Engineer: The target is a DUF4258 domain-containing protein: MFFKYPQNDQRFIWTRHAIEKMKYYGLSEQKLRKLFYKHKREEEGIAPATIAIMNTVGSSKRPTEIWLMYQLTKDQKVKIITAWRYPGVSKKQEIPIPDDIMLTLQK

The starting binder is a nanobody: QVQLQESGGGLVQPGGSLRLSCAASGSVSSILFIGWYRQPPGKQREWVATISKGGVKLYADSVKGRFAISRDNAKNTVYLQMNDLKPEDTAVYYCNAILRDTISWGQGTQVTVSS

Modelled complex:
């Protein structure tokens, strides 16, 4: 389907990689903005100076999670590094990062 | 509206320790992040450490392992424990609070590390 590109503003900067993952996983700008302001869990991210946040979506029989990893910039904006869906329930302090994203973050 | 008051700065010898406090008042429930920044003499202000609303702690590489940020929610106060201080840590230290649509800054507290 069509994908609406997110727009940078005073608070959020959307990286090219994050936009590619939003397209791949069907994650809208609105959904990720809501996740930023209200999330179920927050973890220290795996890349330097990053934070990963999540919410649960789906049903109790088919639980899924949506994830967003971001970095605070020098001018205190939220730079969205990546986002994904996880088909399951992650454990506390676990960040279930897809392999392709993990390889990108480790460069 | 959030107001921030730093305290705990002073003169300390190299290798010494100091604890800075950042007391927040006002609409403290709307704070997303509290961070520490410092401005060394003649240099630009640089990021030191941040604590998120959820308690995640982030540090600049230059202070990692020596500084520890913490929070006392009952007192609405964030602390920066600074250990193994070096002359290059000399700066005015500022805390700030990032809210949804604005950033509040404290007035700053001087830290001087001198032999």
């Amino acid at each position: 389907m069509f994908f609406k590109y997110p727009q940078n503003d005073q608070r959020f900067i959307w990286t090219r990689h994050a936009i590619e993952k939003m397209k791949y996983y069907g994650l809208s700008e609105q959904k990720l903005r809501k996740l930023f302001y209200k999330h179920k869990r927050e973890e220290e991210g795996i890349a330097p100076a990053t934070i990963a946040i999540m919410n649960t979506v789906g049903s109790s029989k088919r639980p899924t999670e949506i994830w967003l990893m971001y970095q605070l910039t020098k001018d205190q904006k939220v730079k969205i590094i990546t986002a994904w869906r996880y088909p399951g329930v992650s454990k506390k302090q676990e960040i279930p990062i897809p392999d392709d994203i993990m390889l990108t973050l480790q460069k | 509206q959030v107001q921030l008051q730093e305290s705990g700065g002073g003169l300390v010898q190299p290798g010494g320790s100091l604890r800075l406090s950042c007391a927040a008042s006002g609409s403290v429930s709307s704070i997303l992040f509290i961070g520490w920044y410092r401005q060394p003499p003649g240099k630009q202000r640089e990021w030191v450490a941040t604590i998120s609303k959820g308690g995640v702690k982030l540090y600049a590489d230059s202070v990692k392992g020596r500084f520890a940020i913490s929070r006392d929610n009952a007192k609405n106060t964030v602390y920066l424990q600074m250990n193994d201080l070096k002359p290059e840590d000399t700066a005015v230290y500022y805390c700030n609070a990032i809210l949804r649509d604005t950033i509040s800054w404290g007035q700053g507290t001087q830290v001087t590390v001198s032999s």

Where do they meet?

Analyst: The target offers helix residues Phe36 and Tyr37, strand residues Glu42 to Glu44, Ile51, Tyr70, Leu72, Gln76 and Val78, and loop residues including Arg11, Ala49 and Thr50. The binder's CDR1 covers the aromatic residues and Leu72, CDR2 lies against the glutamates, Ala49 and Ile51, and CDR3 reaches Arg11, Tyr37 and Gln76. Numbering runs sequentially along each chain, without an antibody scheme. All structures and outcomes here come from computer prediction, not from laboratory measurement.

Engineer: What does I98F do in CDR3?

Analyst: Predicted binding is about the same, so the parent sequence stays. Binder Ile98 rests on target Gln76, while the larger phenylalanine also reaches Arg11, Leu72 and Val78. Binder Asn96 and Trp105 pick up contacts with Gln76 too. The contacts don't explain why all this brings no gain.

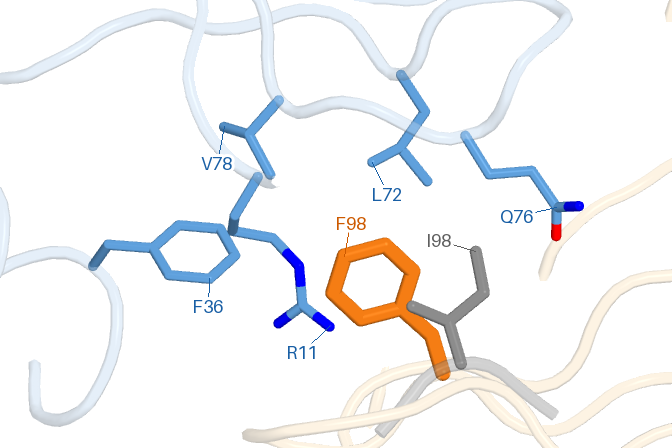
I98F, with the old side chain gray, the new one orange, and target Arg11, Phe36, Leu72, Gln76 and Val78 blue. Only one of the repeated predictions is pictured each time, with dashes for its possible hydrogen bonds; the discussion ignores those that don't recur across predictions.

Engineer: How about F33W/R100P/D101Y?

Analyst: Predicted binding is far weaker, and the binder can no longer be placed reliably. In the parent sequence, Phe33 sits against target Phe36, Tyr70 and Leu72, and the Arg100 backbone hydrogen-bonds to target Arg11. Tryptophan may be too bulky, and proline may distort CDR3, but the three mutations can't be separated.

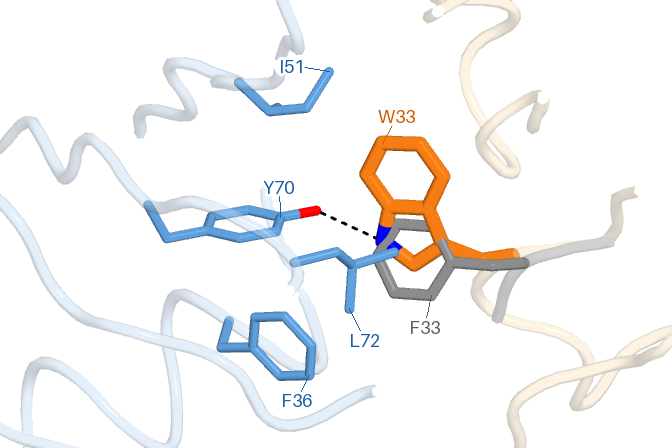
F33W beside target Phe36, Ile51, Tyr70 and Leu72.

Engineer: And L32W/G54H?

Analyst: This design is predicted to bind much more weakly, with no dependable structure for the complex. Binder Leu32 normally leans on target Tyr37, and Gly54 makes a backbone hydrogen bond to target Glu42. Glycine lets a loop approach closely, so histidine may crowd that spot, though tryptophan could equally be responsible.

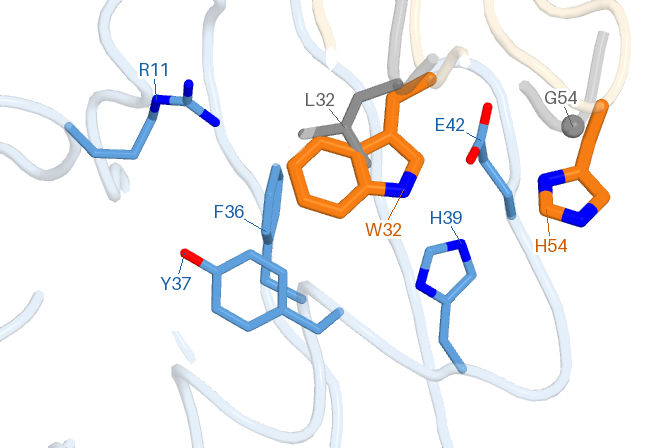
L32W/G54H with target Arg11, Phe36, Tyr37, His39 and Glu42.

Engineer: What happens with F33L/K53S?

Analyst: Predicted binding is stronger, and this becomes the parent sequence. In CDR1, Leu33 keeps target Tyr70 and Leu72 but gives up Phe36, which binder Leu32 now covers. In CDR2, Ser53 hydrogen-bonds to target Glu42, where lysine has no lasting contact. Binder Asn96 and Arg100 add hydrogen bonds to target Gln76 and Tyr37, respectively. Either the smaller hydrophobe or the short hydroxyl side chain could help the loops settle.

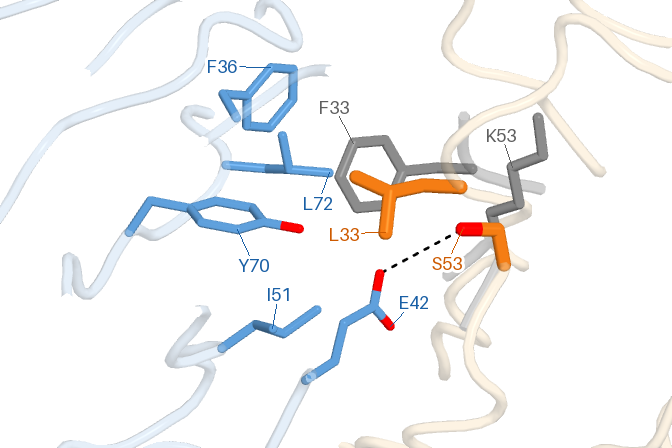
F33L/K53S among target Phe36, Glu42, Ile51, Tyr70 and Leu72.

Engineer: From there, what does L33Y/S52R give?

Analyst: Much weaker predicted binding, and no trustworthy placement. Binder Ser52 ordinarily hydrogen-bonds to target Glu42. Arginine complements that charge but may be too long for the space, while tyrosine puts a ring back where Leu33 meets target Tyr70 and Leu72. Either could be the problem.

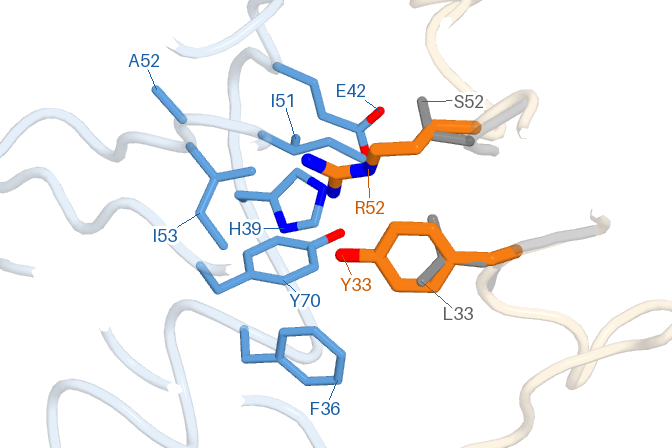
L33Y/S52R laid onto the earlier design's pose, near target Phe36, Glu42, Ile51 and Tyr70.

Engineer: What about S52N/L58V, both in CDR2?

Analyst: The pair sharply weakens predicted binding and leaves the binder's position uncertain. Binder Leu58 spans target Glu44, Ala49, Thr50 and Ile51, and the shorter valine may not reach across them. Asparagine can donate a hydrogen bond, but perhaps not with the geometry serine offers target Glu42.

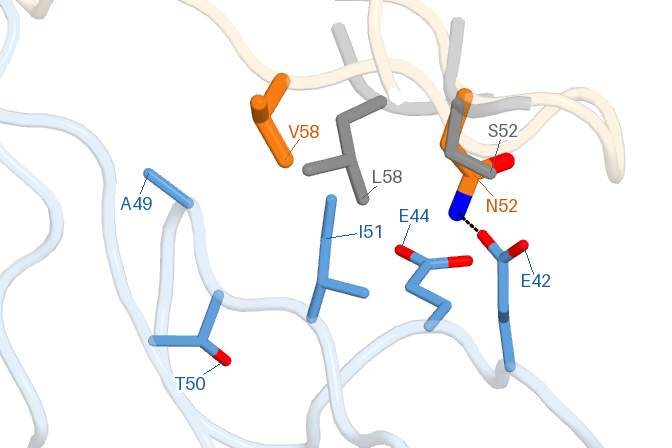
S52N/L58V with target Glu42, Glu44, Ala49, Thr50 and Ile51.

Engineer: How does G54R/L58K/I103F fare?

Analyst: Binding is expected to be far weaker, and no reliable complex emerges. The mutations replace the glycine bonded to target Glu42, the leucine lying over Ala49 and Ile51, and the isoleucine against Gln76. Positive charge near the target's glutamates apparently can't make up for what this combination disturbs.

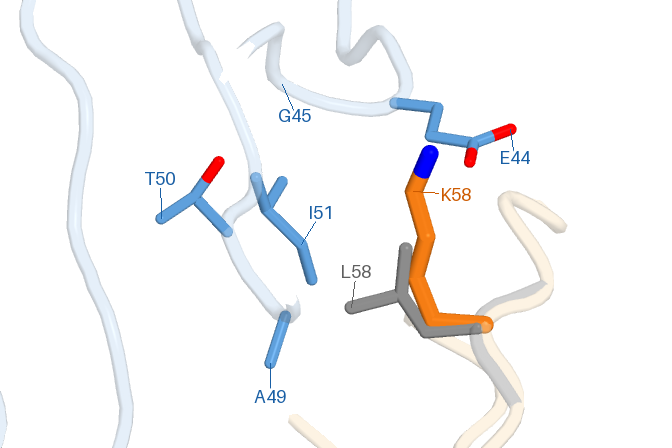
L58K laid onto the earlier design's pose, beside target Glu44, Gly45, Ala49, Thr50 and Ile51.

Engineer: And I98F on the current parent sequence?

Analyst: Here it strengthens predicted binding and is carried forward. Binder Ile98 only grazes target Arg11, Leu72 and Gln76, whereas Phe98 settles against Arg11, Phe36, Leu72 and Val78, although binder Leu33 loses target Tyr70. The ring plausibly fills a largely hydrophobic hollow. Since the same mutation is neutral in the starting binder, its value seems to depend on F33L/K53S, perhaps because Leu33 leaves it room.

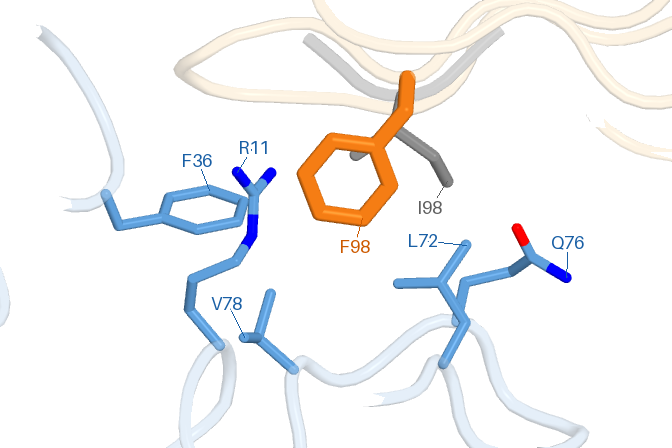
I98F among target Arg11, Phe36, Leu72, Gln76 and Val78.

Engineer: What comes of V28T/L99E/I103V?

Analyst: Stronger predicted binding, so all three join the parent sequence. Binder position 28 in CDR1 has no stable target contact either way. In CDR3, Glu99 keeps the backbone hydrogen bond to target Arg11, Val103 still rests on target Gln76, and Thr102 gains a backbone bond to Arg11. Glutamate may suit that arginine's positive charge, but no single mutation can take the credit.

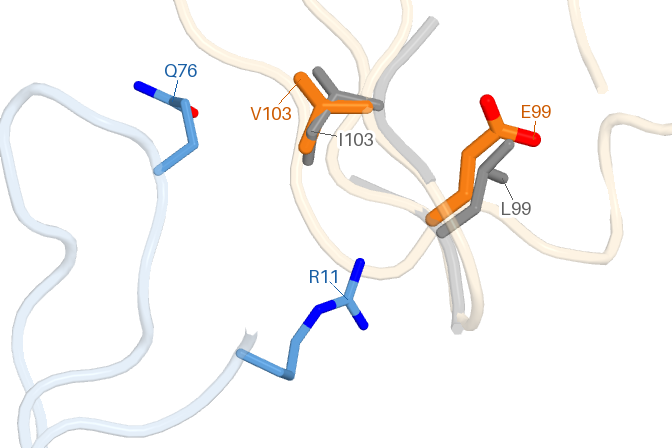
L99E/I103V with target Arg11 and Gln76.

Engineer: What does L58I/D101S do?

Analyst: It makes predicted binding far weaker. Binder Ile58 holds target Ala49 and Ile51 but loses Glu44 and Thr50, suggesting that leucine's shape matters as well as its hydrophobicity. Ser101, like aspartate, only brushes target Arg11, yet it removes a negative charge, and binder Thr102 loses its bond to that arginine. Both mutations may contribute.

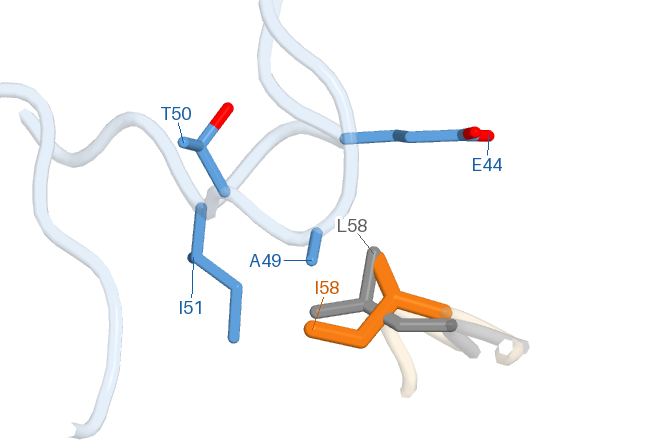
L58I against target Glu44, Ala49, Thr50 and Ile51.

Engineer: How about L32W/S53Y?

Analyst: Modelled binding is much weaker. Binder Leu32 touches both Phe36 and Tyr37 on the target's helix, while tryptophan keeps only Tyr37. Tyr53 skims target Glu42, as serine does in this parent sequence, and the bond from binder Thr102 to target Arg11 disappears. The extra bulk seems to buy no useful packing.

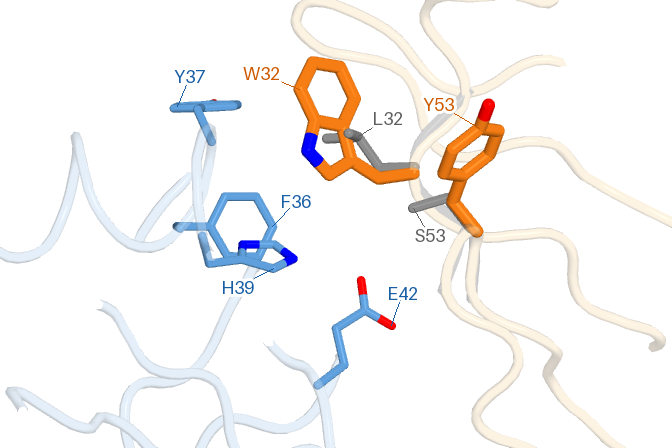
L32W/S53Y near target Phe36, Tyr37, His39 and Glu42.

Engineer: And L33Y alone?

Analyst: The prediction is far weaker binding. Tyrosine touches more of the target, adding Phe36 and Tyr70 to leucine's Leu72, and the binder's framework Tyr37 gains packing against target Gln76. However, binder Thr102 loses its bond to target Arg11. The ring may compete with binder Phe98 for the same patch, or bury its hydroxyl unfavorably.

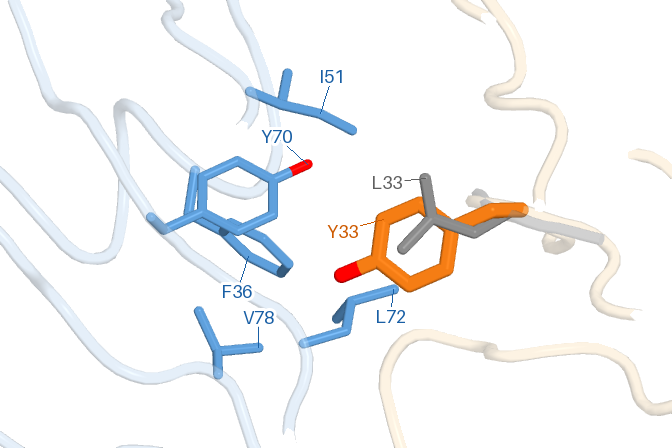
L33Y among target Phe36, Ile51, Tyr70, Leu72 and Val78.

Engineer: What is the effect of F98Q?

Analyst: Predicted binding weakens greatly. Glutamine hydrogen-bonds to target Arg11 and Gln76, but gives up the ring's packing against those two and Phe36, Leu72 and Val78. Elsewhere in the binder, Asn96 and Thr102 lose hydrogen bonds while Ser53 gains one. New polar bonds appear to be a poor exchange for covering this hydrophobic surface.

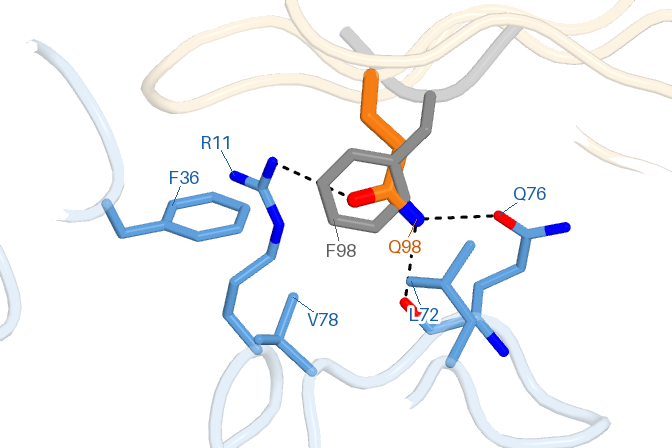
F98Q with target Arg11, Phe36, Leu72, Gln76 and Val78.

Engineer: Where does L32Y/V103Q land?

Analyst: It is predicted to bind far more weakly than the parent sequence. Binder Tyr32 keeps target Tyr37 but loses Phe36, and Gln103 trades packing on target Gln76 for a hydrogen bond to its backbone. Binder Val56, Leu58 and Phe98 each lose a contact while other positions gain some, hinting that the whole binder shifts.

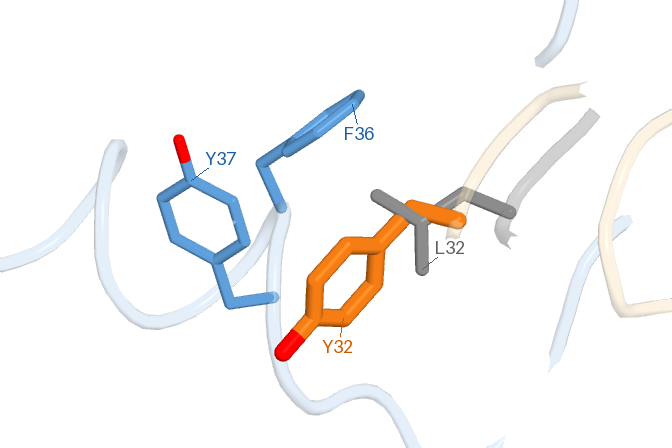
L32Y beside target Phe36 and Tyr37.

Engineer: What about D101Y by itself?

Analyst: Computed binding comes out much weaker. Neither side chain makes more than glancing contact with target Arg11, but neighboring binder Thr102 loses its backbone bond to it. Aspartate may help through charge attraction or by shaping CDR3; its direct contacts don't explain so large an effect.

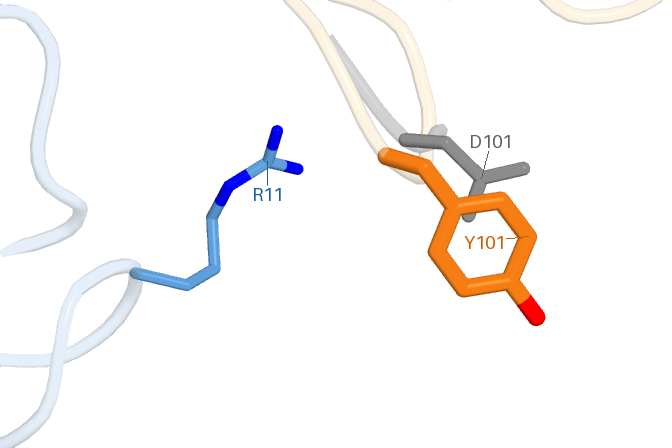
D101Y near target Arg11.

Engineer: And T102Y?

Analyst: Predicted binding is essentially unchanged, and the parent sequence stays. Tyrosine forfeits the backbone bond to target Arg11, while binder Ser53 gains a hydrogen bond to target Glu42, which may compensate. So losing the Thr102 bond probably can't, by itself, explain the large drops in other designs.

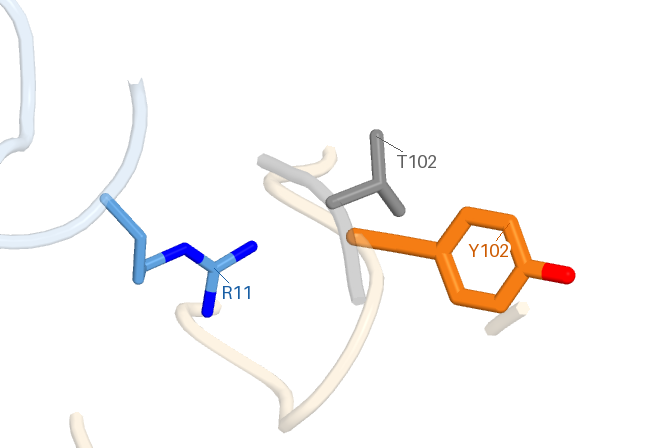
T102Y near target Arg11.

Engineer: What happens with L32S/V56G?

Analyst: Far weaker binding is predicted, without a credible bound arrangement. In the parent sequence, Leu32 covers target Phe36 and Tyr37, and Val56 lies across target Glu42, Glu43, Glu44 and Ile51. Serine and glycine remove nonpolar surface from both patches, which likely accounts for the loss, though their shares are unknown.

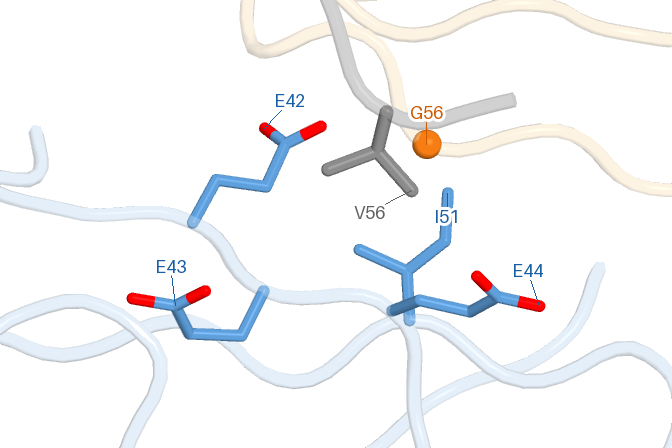
V56G with target Glu42, Glu43, Glu44 and Ile51.

Engineer: Which design is best overall?

Analyst: The one carrying V28T/F33L/K53S/I98F/L99E/I103V. Its predicted binding is far stronger than the starting binder's, and its interface is modelled with confidence. Its sequence is: QVQLQESGGGLVQPGGSLRLSCAASGSTSSILLIGWYRQPPGKQREWVATISSGGVKLYADSVKGRFAISRDNAKNTVYLQMNDLKPEDTAVYYCNAFERDTVSWGQGTQVTVSS

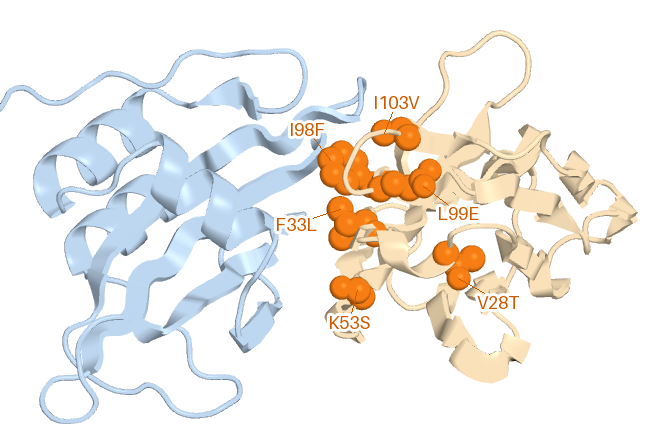
The whole final complex, with the target pale blue, the binder pale orange, and side chains that differ from the start as orange spheres.

Engineer: So what does this target want from a binder?

Analyst: The predictions favor phenylalanine at binder position 98, against target Phe36, Leu72 and Val78, together with medium-sized aliphatic side chains, both leucines, at 32 and 33. Single mutations support the choices at 98 and 33, whereas the case for Leu32 rests on combinations.

In CDR2, they favor small residues at 52 to 54, with Ser52 and the Gly54 backbone bonding to target Glu42, and hydrophobic Val56 and Leu58 over target Ile51. In CDR3, they favor backbone hydrogen bonds to target Arg11 with acidic residues nearby, particularly Asp101. Binder Tyr37, Asn96, Val103 and Trp105 surround target Gln76, and position 102 tolerates tyrosine.

The clearest things to avoid are tyrosine at binder 33 or 101 and glutamine at 98. Combinations that put an aromatic ring at 32, enlarge 52 or 54, strip down 32 and 56, or replace Leu58 also fare badly. In these predictions, fit among neighboring side chains seems to matter more than simply adding contacts.